# Changes to an antibody Fv at its interface with phosphocarrier protein NPr

The starting Fv covered two helices and several neighbouring loops of phosphocarrier protein NPr from Pontiella, or possibly one domain of it. This surface mixed acidic and polar side chains with a small hydrophobic patch. All structures and binding effects described here were predicted by computation, and none was measured.

Target sequence: MYLREKEGTLDTHSQIVRINSRFGLHMRPAAEISKVASNFDAIVVFYKGVRIAHAHSVVEMLMLGAFHGDELKMTSVGSDAKEALKAIADLLADYSDDQSPQDIDSEAA

Starting Fv: VH: EVQLVESGGGLVQPGGSLRLSCAASGFTISSYMMHWVRQAPGKGLEWVASIRSDLGVIYYADSVKGRFTISADTSKNTAYLQMNSLRAEDTAVYYCARLGGSSSSGERKYYWGQGTLVTVSS VL: DIQMTQSPSSLSASVGDRVTITCRASQSVLDYVAWYQQKPGKAPKLLIYSASKLQSGVPSRFSGSRSGTDFTLTISSLQPEDFATYYCQQNFSQPLTFGQGTKVEIK

Co-folded model of the target and the binder:
């Protein structure tokens, strides 16, 4: 990850994450990631080989072509870089494909 | 040191428009999610809109979608809230806030402006 | 959107009392909950961030904790200057959402 220093020291962090969704990095987990990533003062990028996707962009994540079981490198730069990676990694680790987000009898939803 | 100063509040008729400004100093707003949060008299805090201009990301509360527009001018380090089609229920103190980011010491700091009053009344 | 359900809506207590205010998130927000104090005519003041971490300059009588999606703000020994309204807020996912507030009145 190459970012120019703005007005201070930029923190750069990276880690490997695994896609646990049985349907890959599809619209629903991508939308959830985008909402979380945009909340942190950091720029988060996923890498799958030569493909990249910014975590704030649902479209870019969908175009990454990440399938169930794929491991992606995730990098983050900014004052919240470490917190952003932790939040997104935890989201991906806990992600569960349920039958429907709006089942009438679901209270967890 | 970080400061947020809101301006542009005032008295307006229903259906009217106002533009609020949030002048920021001590940091560059383009790198942070900037928020507008309002508080009606005697009521709680209600999030209104957010912008992350470096990412081109904007969110609105359902109650203001289609009527309010959040924007930022990075050359002036200022965020804006354009409020159109104002209603009585929009009467509130409007706060500008930065609710994220870590200091160089790793401590998280959240900043709020002083607020600007918008009164929508005939 | 993630709902933050805060209770009680108000309470009265004496100086020296232990005060507990709770928030429940409608879904997981991990530790990303902040607690604010707001006095009349003033902007909210951050007390606790990341569920349990005390903001610099905030008295140690304030503390925060998490159990699953339940979050608690505790004032161990209420002081006269603690008369205020308190809010929880999740800052895990957009849109950020607030609890309804708890007004603490000192007898």
């Amino acid at each position: 990850m190459y970012l120019r220093e703005k007005e201070g020291t930029l923190d750069t962090h990276s880690q490997i994450v695994r896609i646990n969704s049985r349907f890959g990095l599809h619209m629903r987990p991508a939308a959830e990631i985008s909402k979380v990533a945009s909340n942190f003062d950091a720029i988060v990028v996923f890498y799958k080989g030569v493909r990249i996707a910014h975590a704030h962009s649902v479209v870019e994540m969908l175009m990454l072509g990440a399938f169930h079981g794929d491991e992606l490198k995730m990098t983050s730069v900014g004052s919240d870089a470490k917190e952003a990676l932790k939040a997104i990694a935890d989201l991906l680790a806990d992600y569960s494909d349920d039958q429907s987000p709006q089942d009438i009898d679901s209270e967890a939803a | 040191e970080v400061q947020l100063v809101e301006s542009g509040g005032g008295l307006v008729q229903p259906g009217g428009s106002l533009r609020l400004s949030c002048a920021a100093s001590g940091f560059t707003i383009s790198s942070y999610m900037m928020h507008w949060v309002r508080q009606a008299p005697g009521k709680g805090l209600e999030w209104v809109a957010s912008i992350r201009s470096d990412l081109g990301v904007i969110y609105y509360a359902d109650s203001v979608k289609g009527r309010f527009t959040i924007s930022a001018d990075t050359s002036k380090n200022t965020a804006y809230l354009q409020m159109n089609s104002l209603r009585a229920e929009d009467t509130a103190v409007y706060y500008c806030a930065r609710l994220g980011g870590s200091s160089s010491s790793g401590e998280r700091k959240y900043y709020w402006g002083q607020g600007t009053l918008v009164t929508v009344s005939s | 959107d993630i709902q933050m359900t805060q209770s009680p809506s108000s309470l009265s207590a004496s100086v020296g009392d232990r005060v507990t205010i709770t928030c429940r998130a409608s879904q997981s927000v991990l530790d990303y909950v902040a607690w604010y104090q707001q006095k009349p005519g003033k902007a909210p003041k951050l007390l606790i961030y990341s569920a349990s971490k005390l903001q610099s300059g905030v008295p140690s009588r304030f503390s925060g904790s998490r159990s699953g999606t339940d979050f608690t703000l505790t004032i161990s020994s209420l002081q006269p200057e603690d008369f205020a309204t308190y809010y929880c807020q999740q800052n895990f996912s957009q849109p950020l959402t607030f609890g309804q507030g708890t007004k603490v009145e000192i007898k």

Binder residues carry the prefix VH or VL and are numbered sequentially along each chain, not by an antibody scheme; unprefixed residues belong to the target. VH lay over Ser38, Asp41, His56 and Asp80, while VL met Lys35, Val36, Asn39, Phe40 and the helix bearing Glu83, Ala87 and Asp90. Each round was compared with the best design so far, the incumbent.

## Round 1: VL Q94R

Were the binder to take on VL Q94R, predicted binding would stay about the same. This CDR-L3 position kept its backbone hydrogen bond with Lys35. Arginine packed against Lys35 and traded glutamine's hydrogen bond to Asn39 for one to Ser38, apparently an even exchange. The incumbent stayed.

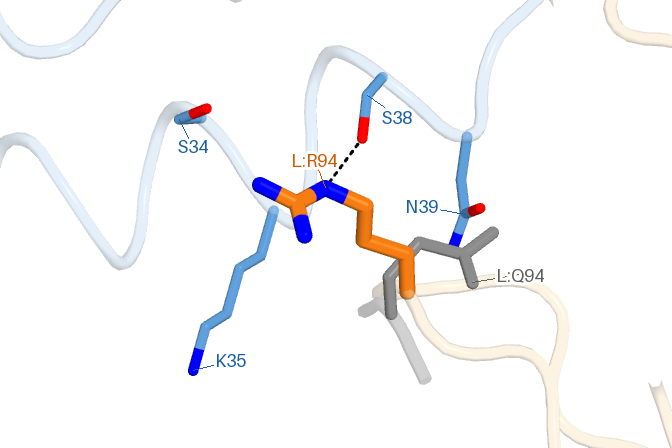
VL Q94R near Lys35, Ser38 and Asn39, with the old side chain gray, the new one orange and target residues blue. The close-ups each come from a single predicted structure, whose polar contacts are dashed; the text counts only contacts that most of the models share.

## Round 2: VH M33L and VL S93W

Upon VH M33L and VL S93W, the complex was predicted to form far less readily. VH Met33 (CDR-H1) had packed against Ser38, and VL Ser93 (CDR-L3) had grazed Lys35, Val36 and Asn39. Tryptophan may have been too bulky, but no reliable pose emerged and neither change was isolated. Both were dropped.

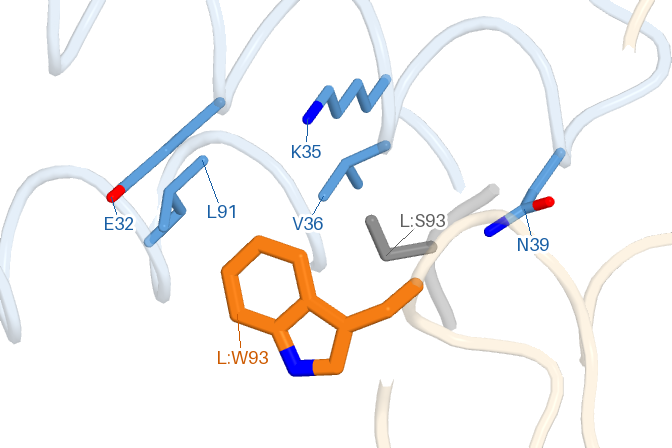
VL S93W beside Lys35, Val36 and Asn39.

## Round 3: VH V57Y and VL S93Q

VH V57Y with VL S93Q was expected to lower affinity sharply. VH Val57 (CDR-H2) had only brushed Ser38 and His56. Both replacements added bulk and may have crowded the interface, although the model gave no dependable pose to confirm this. The pair was discarded.

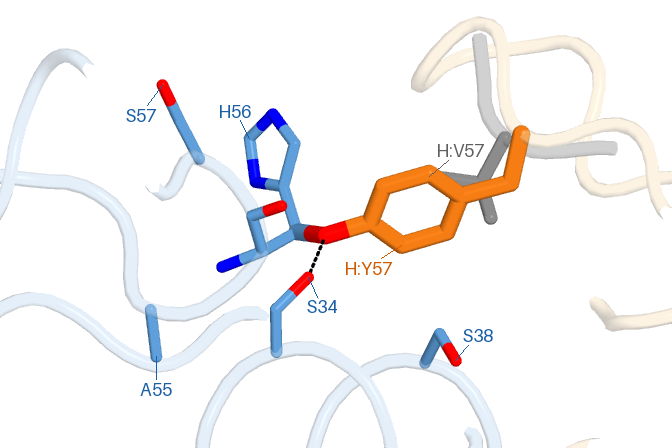
VH V57Y beside Ser38 and His56.

## Round 4: VL Q94L

The VL Q94L variant was predicted to bind about as well as the incumbent, which stayed. Leucine preserved the backbone bond with Lys35 but could not hydrogen-bond to Asn39, suggesting that this side-chain bond was dispensable.

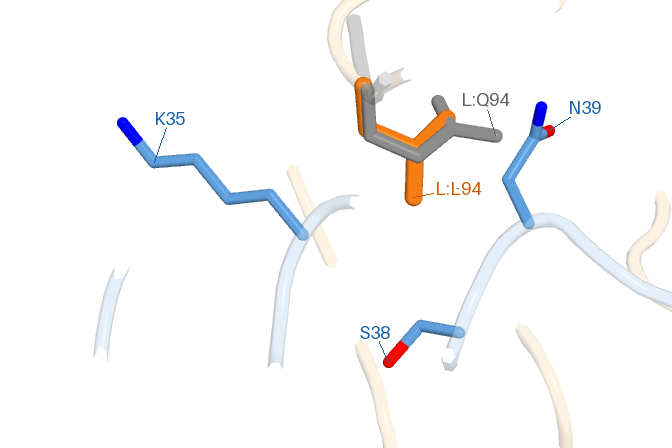
VL Q94L beside Lys35, Ser38 and Asn39.

## Round 5: VL L96F

There was reason to expect that VL L96F would make binding much weaker. VL Leu96 (CDR-L3) had made only slight contact with Asn39, and the variant could not be placed with confidence. The ring may have disturbed the loop or the nearby VH–VL junction. Leucine was retained.

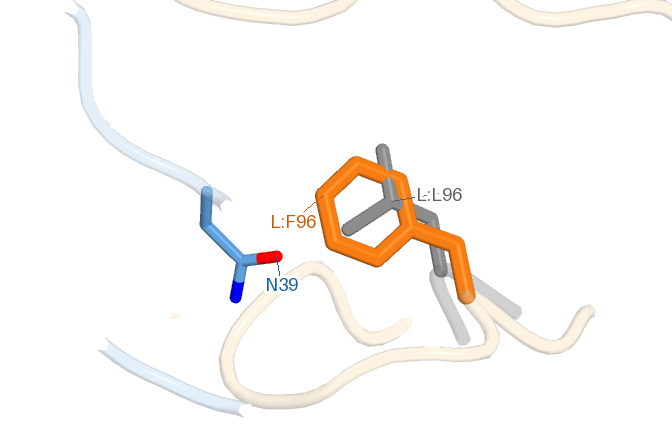
VL L96F beside Asn39.

## Round 6: VH R52L

With VH R52L, the predicted result was a large loss of binding, and no reliable pose. VH Arg52 (CDR-H2) had hydrogen-bonded to the backbone of Phe40 and Ala42. Leucine has no side-chain donors for backbone carbonyls, so the change probably removed an anchor. Arginine stayed.

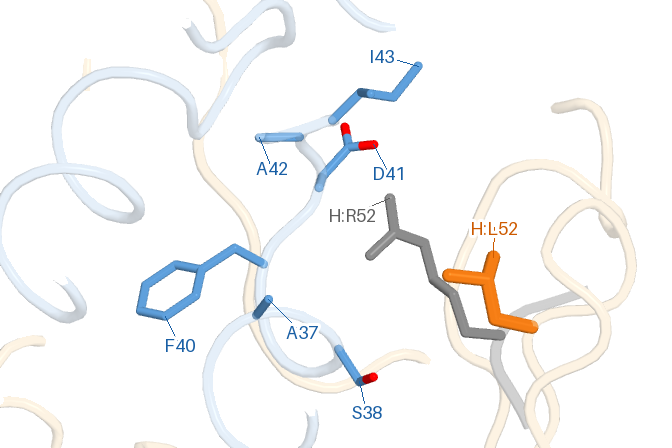
VH R52L beside Phe40, Asp41 and Ala42.

## Round 7: VL Q94D

Upon VL Q94D, the modelled complex formed far less readily, and the change was rejected. Since arginine and leucine had been tolerated, aspartate's negative charge or short polar shape was the likely problem. Nearby Lys35 might have welcomed an acid, and without a trustworthy pose the contacts offered no explanation.

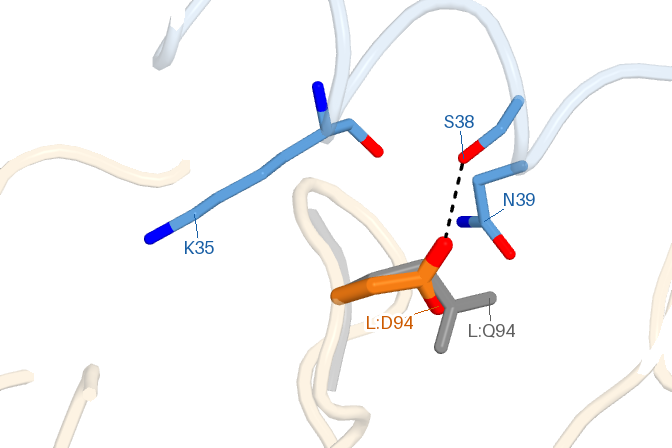
VL Q94D beside Lys35, Ser38 and Asn39.

## Round 8: VH S103P and VL L30S

VH S103P with VL L30S was expected to raise affinity, and the pair became the incumbent. In CDR-H3, VH Pro103 packed against Glu83, where serine had made no steady contact. In CDR-L1, VL Leu30 had rested on Asp90, whereas VL Ser30 hydrogen-bonded to both Lys86 and Asp90. A hydroxyl plausibly suited this charged helix face better, although the round did not separate the two changes.

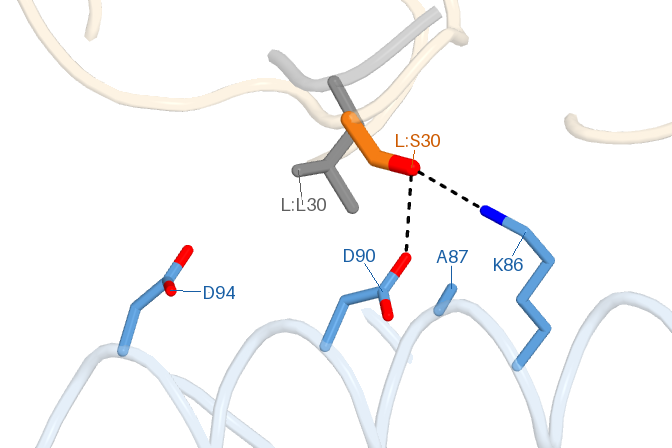
VL L30S beside Lys86 and Asp90.

## Round 9: VH Y32S

The VH Y32S variant was predicted to bind better and was carried forward. In CDR-H1, the tyrosine had packed against Asp41, whereas serine hydrogen-bonded to it. VH Lys109 also gained a salt bridge with Asp41, so the smaller residue may have opened the carboxylate to polar partners.

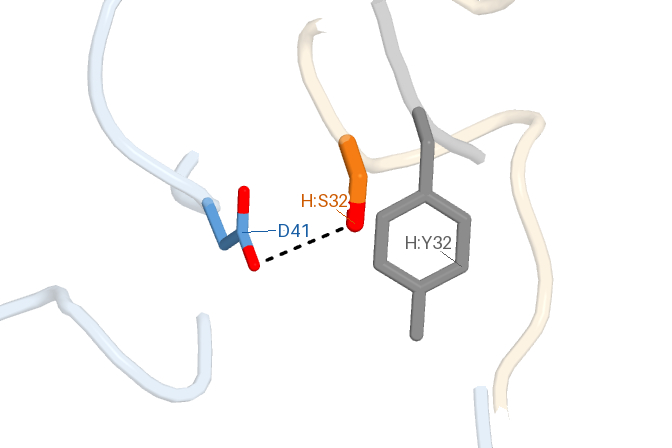
VH Y32S beside Asp41.

## Round 10: VH P103R and VL Y32D

There was reason to expect much weaker binding from VH P103R with VL Y32D. VL Tyr32 (CDR-L1) had packed against Phe40 and Ala87 and hydrogen-bonded to the Glu83 backbone. Aspartate scarcely reached that patch, and VH Arg103 only grazed Glu83. Replacing an aromatic cover with a charge was a plausible but unisolated cause. Neither change was kept.

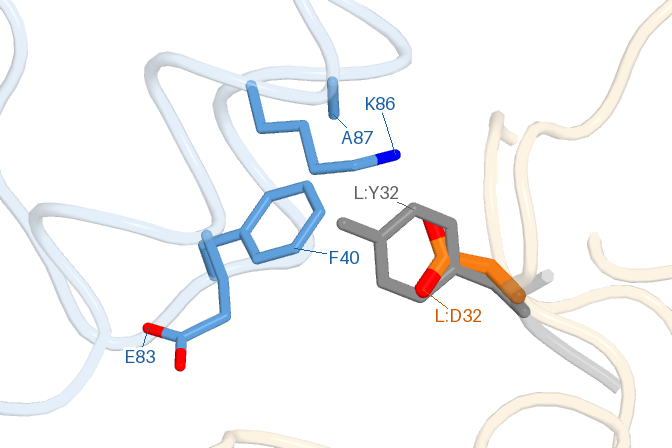
VL Y32D beside Phe40, Glu83 and Ala87.

## Round 11: VH R52S and VL F92Y

Were the binder to adopt VH R52S and VL F92Y, predicted binding would fall. VL Tyr92 (CDR-L3) kept phenylalanine's packing on Val36 and Ala87 and added a hydrogen bond to the Ala87 backbone. VH Ser52, however, lost arginine's bonds to the backbone of Ser38, Phe40 and Ala42, and the pose shifted. Given round 6, the missing arginine was the likelier cause. The incumbent stood.

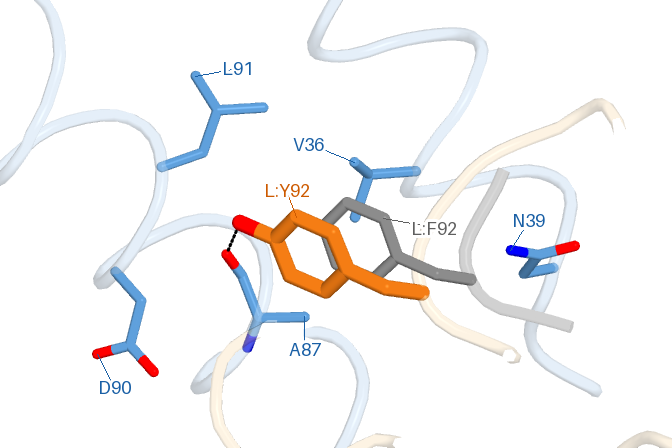
VL F92Y beside Val36 and Ala87.

## Round 12: VH P103S

Upon VH P103S, which restored the original serine, the complex was predicted to form more readily, giving a new incumbent. Proline had lain loosely against Asp80 and Glu83; serine brushed Glu7 and Gly8 in a shifted pose. The backbones of VH Gly101 and VH Ser102 gained hydrogen bonds to Asp80 and Ser79, respectively, while VH Lys109 lost its salt bridges. Removing proline may have let CDR-H3 settle, and the result suggested that VL L30S had supplied the gain in round 8.

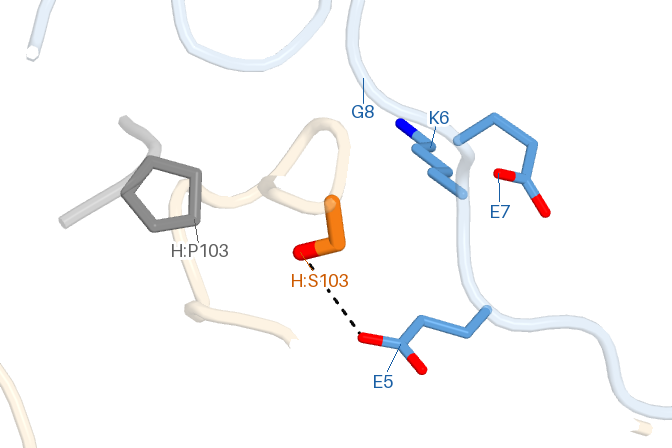
VH P103S near Glu7 and Gly8, with the old binder laid onto the new pose.

## Round 13: VH Y59T and VH R98L

VH Y59T with VH R98L was expected to lower affinity greatly and was rejected. VH Tyr59 (CDR-H2) had packed against Lys35 and hydrogen-bonded to Ser38, and VH Arg98 (CDR-H3) had formed a salt bridge with Asp41. Neither replacement held a steady contact. The pose shifted, and CDR-H3 lost backbone bonds to Glu7, Ser79 and Asp80.

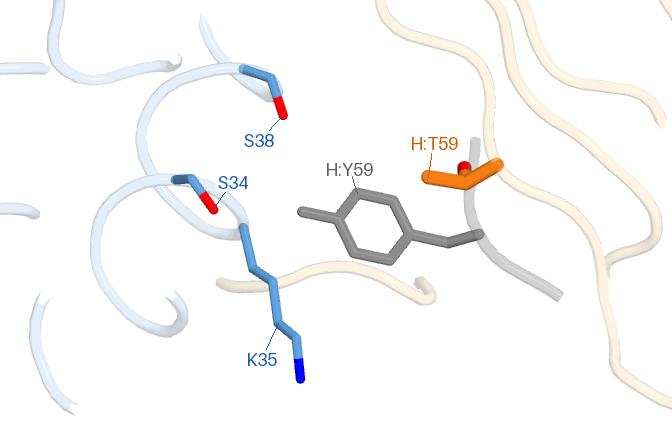
VH Y59T beside Lys35 and Ser38.

## Round 14: VL S30G

The VL S30G variant was predicted to bind worse, so serine stayed. Glycine lost the hydrogen bonds to Lys86 and Asp90, and the neighbouring VL Asp31 lost its salt bridge with Lys86. Small size alone thus seemed insufficient, pointing to a role for the hydroxyl.

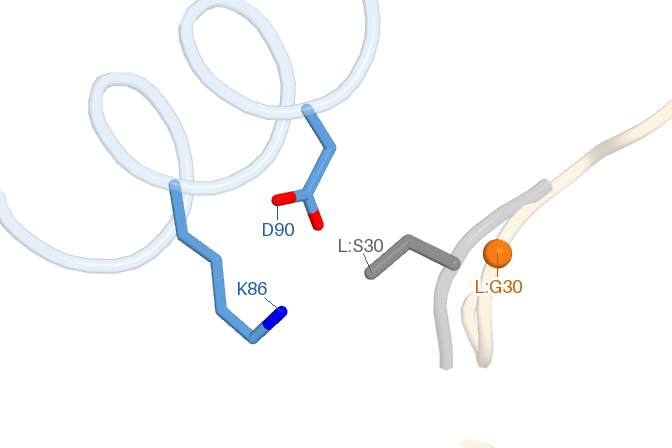
VL S30G beside Lys86 and Asp90.

## Round 15: VH R108K and VL S93A

There was reason to expect that VH R108K with VL S93A would leave binding about level. VH Lys108 (CDR-H3) preserved the salt bridge with Asp80 and added one with Glu83, while VL Ala93 packed against Lys35 and Val36. Lost VH contacts with His56 and Glu7 may have offset these additions. The incumbent remained.

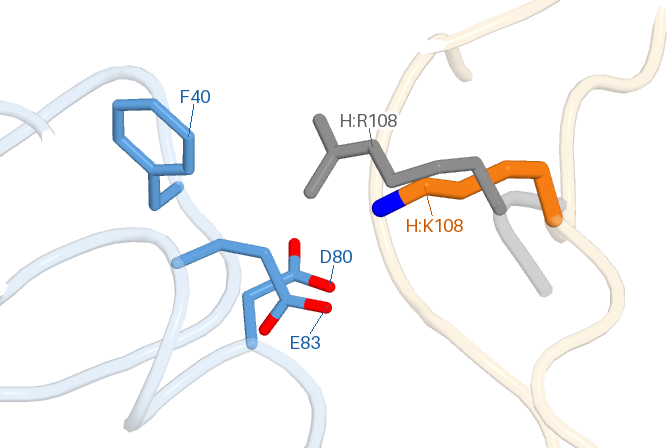
VH R108K beside Asp80 and Glu83.

## Round 16: VL S30R and VL F92L

With VL S30R and VL F92L, the predicted result was a loss of binding. VL Arg30 formed a salt bridge with Asp94 but gave up serine's hydrogen bonds to Lys86 and Asp90. VL Leu92 still packed against Val36 but no longer against Ala87. Either loss could have been responsible, and both changes were dropped.

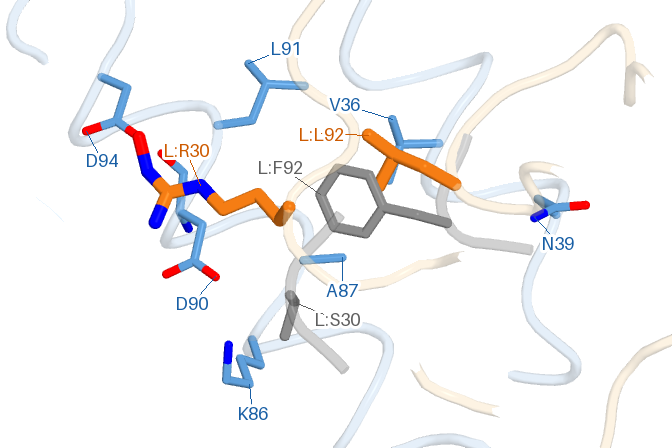
VL S30R and VL F92L near Val36, Lys86, Ala87, Asp90 and Asp94.

## Round 17: VH Y59K and VH S103G

Upon VH Y59K and VH S103G, the modelled complex formed about as readily, and the incumbent was kept. Neither new residue made steady contact with the target. The tyrosine's contacts with Lys35 and Ser38 therefore appeared expendable, which cast suspicion on VH R98L in round 13.

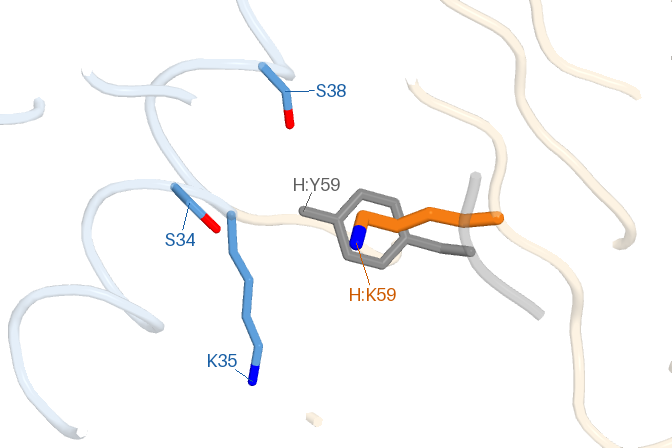
VH Y59K beside Lys35 and Ser38.

## Round 18: VH V57F

VH V57F was expected to lower affinity and was not adopted. Phenylalanine kept valine's packing on His56 and also reached Ser38, but VH Tyr59 lost its contact with Lys35 and VH Ser104 its backbone bond with Glu7. The ring may have displaced the binder slightly, consistent with the poor result for tyrosine in round 3.

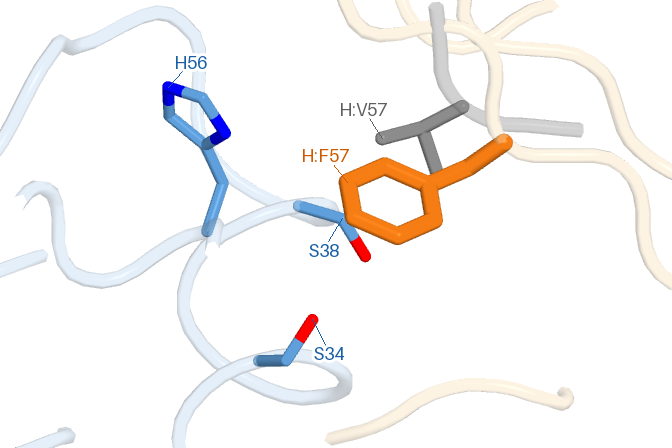
VH V57F beside Ser38 and His56.

## The resulting design

The best design came from round 12 and differed from the start only by VH Y32S and VL L30S. It was predicted to bind far better than the starting Fv, with a confidently modelled interface.

Final Fv: VH: EVQLVESGGGLVQPGGSLRLSCAASGFTISSSMMHWVRQAPGKGLEWVASIRSDLGVIYYADSVKGRFTISADTSKNTAYLQMNSLRAEDTAVYYCARLGGSSSSGERKYYWGQGTLVTVSS VL: DIQMTQSPSSLSASVGDRVTITCRASQSVSDYVAWYQQKPGKAPKLLIYSASKLQSGVPSRFSGSRSGTDFTLTISSLQPEDFATYYCQQNFSQPLTFGQGTKVEIK

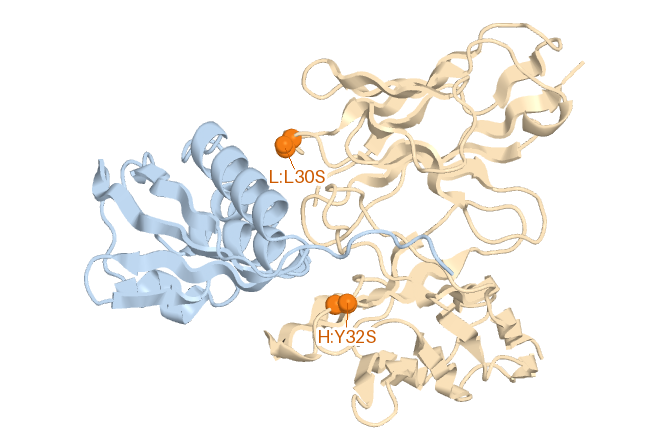
The final complex, with the target pale blue, the binder pale orange and side chains that differ from the start as orange spheres.

## What the predictions favored against NPr

The predictions favored positive side chains over the target's loops: VH Arg52 for the backbone of Ser38, Phe40 and Ala42, probably VH Arg98 for Asp41, and arginine or lysine at VH 108 for Asp80. Aromatic VL Tyr32 and VL Phe92 covered the hydrophobic patch of Val36, Phe40 and Ala87. Serine was preferred at VL 30, between Lys86 and Asp90, and at VH 32, near Asp41. At VH 103, serine outperformed proline, with the CDR-H3 backbone bonding to Glu7, Ser79 and Asp80.

VL 94 accepted glutamine, arginine or leucine, and VH 59 appeared able to accept lysine. The changes to avoid were replacement of VH Arg52, aspartate at VL 94, glycine at VL 30 and aromatic rings at VH 57 or VL 96. On the weaker evidence of paired changes, the predictions also disfavored aspartate at VL 32 and large side chains at VL 93.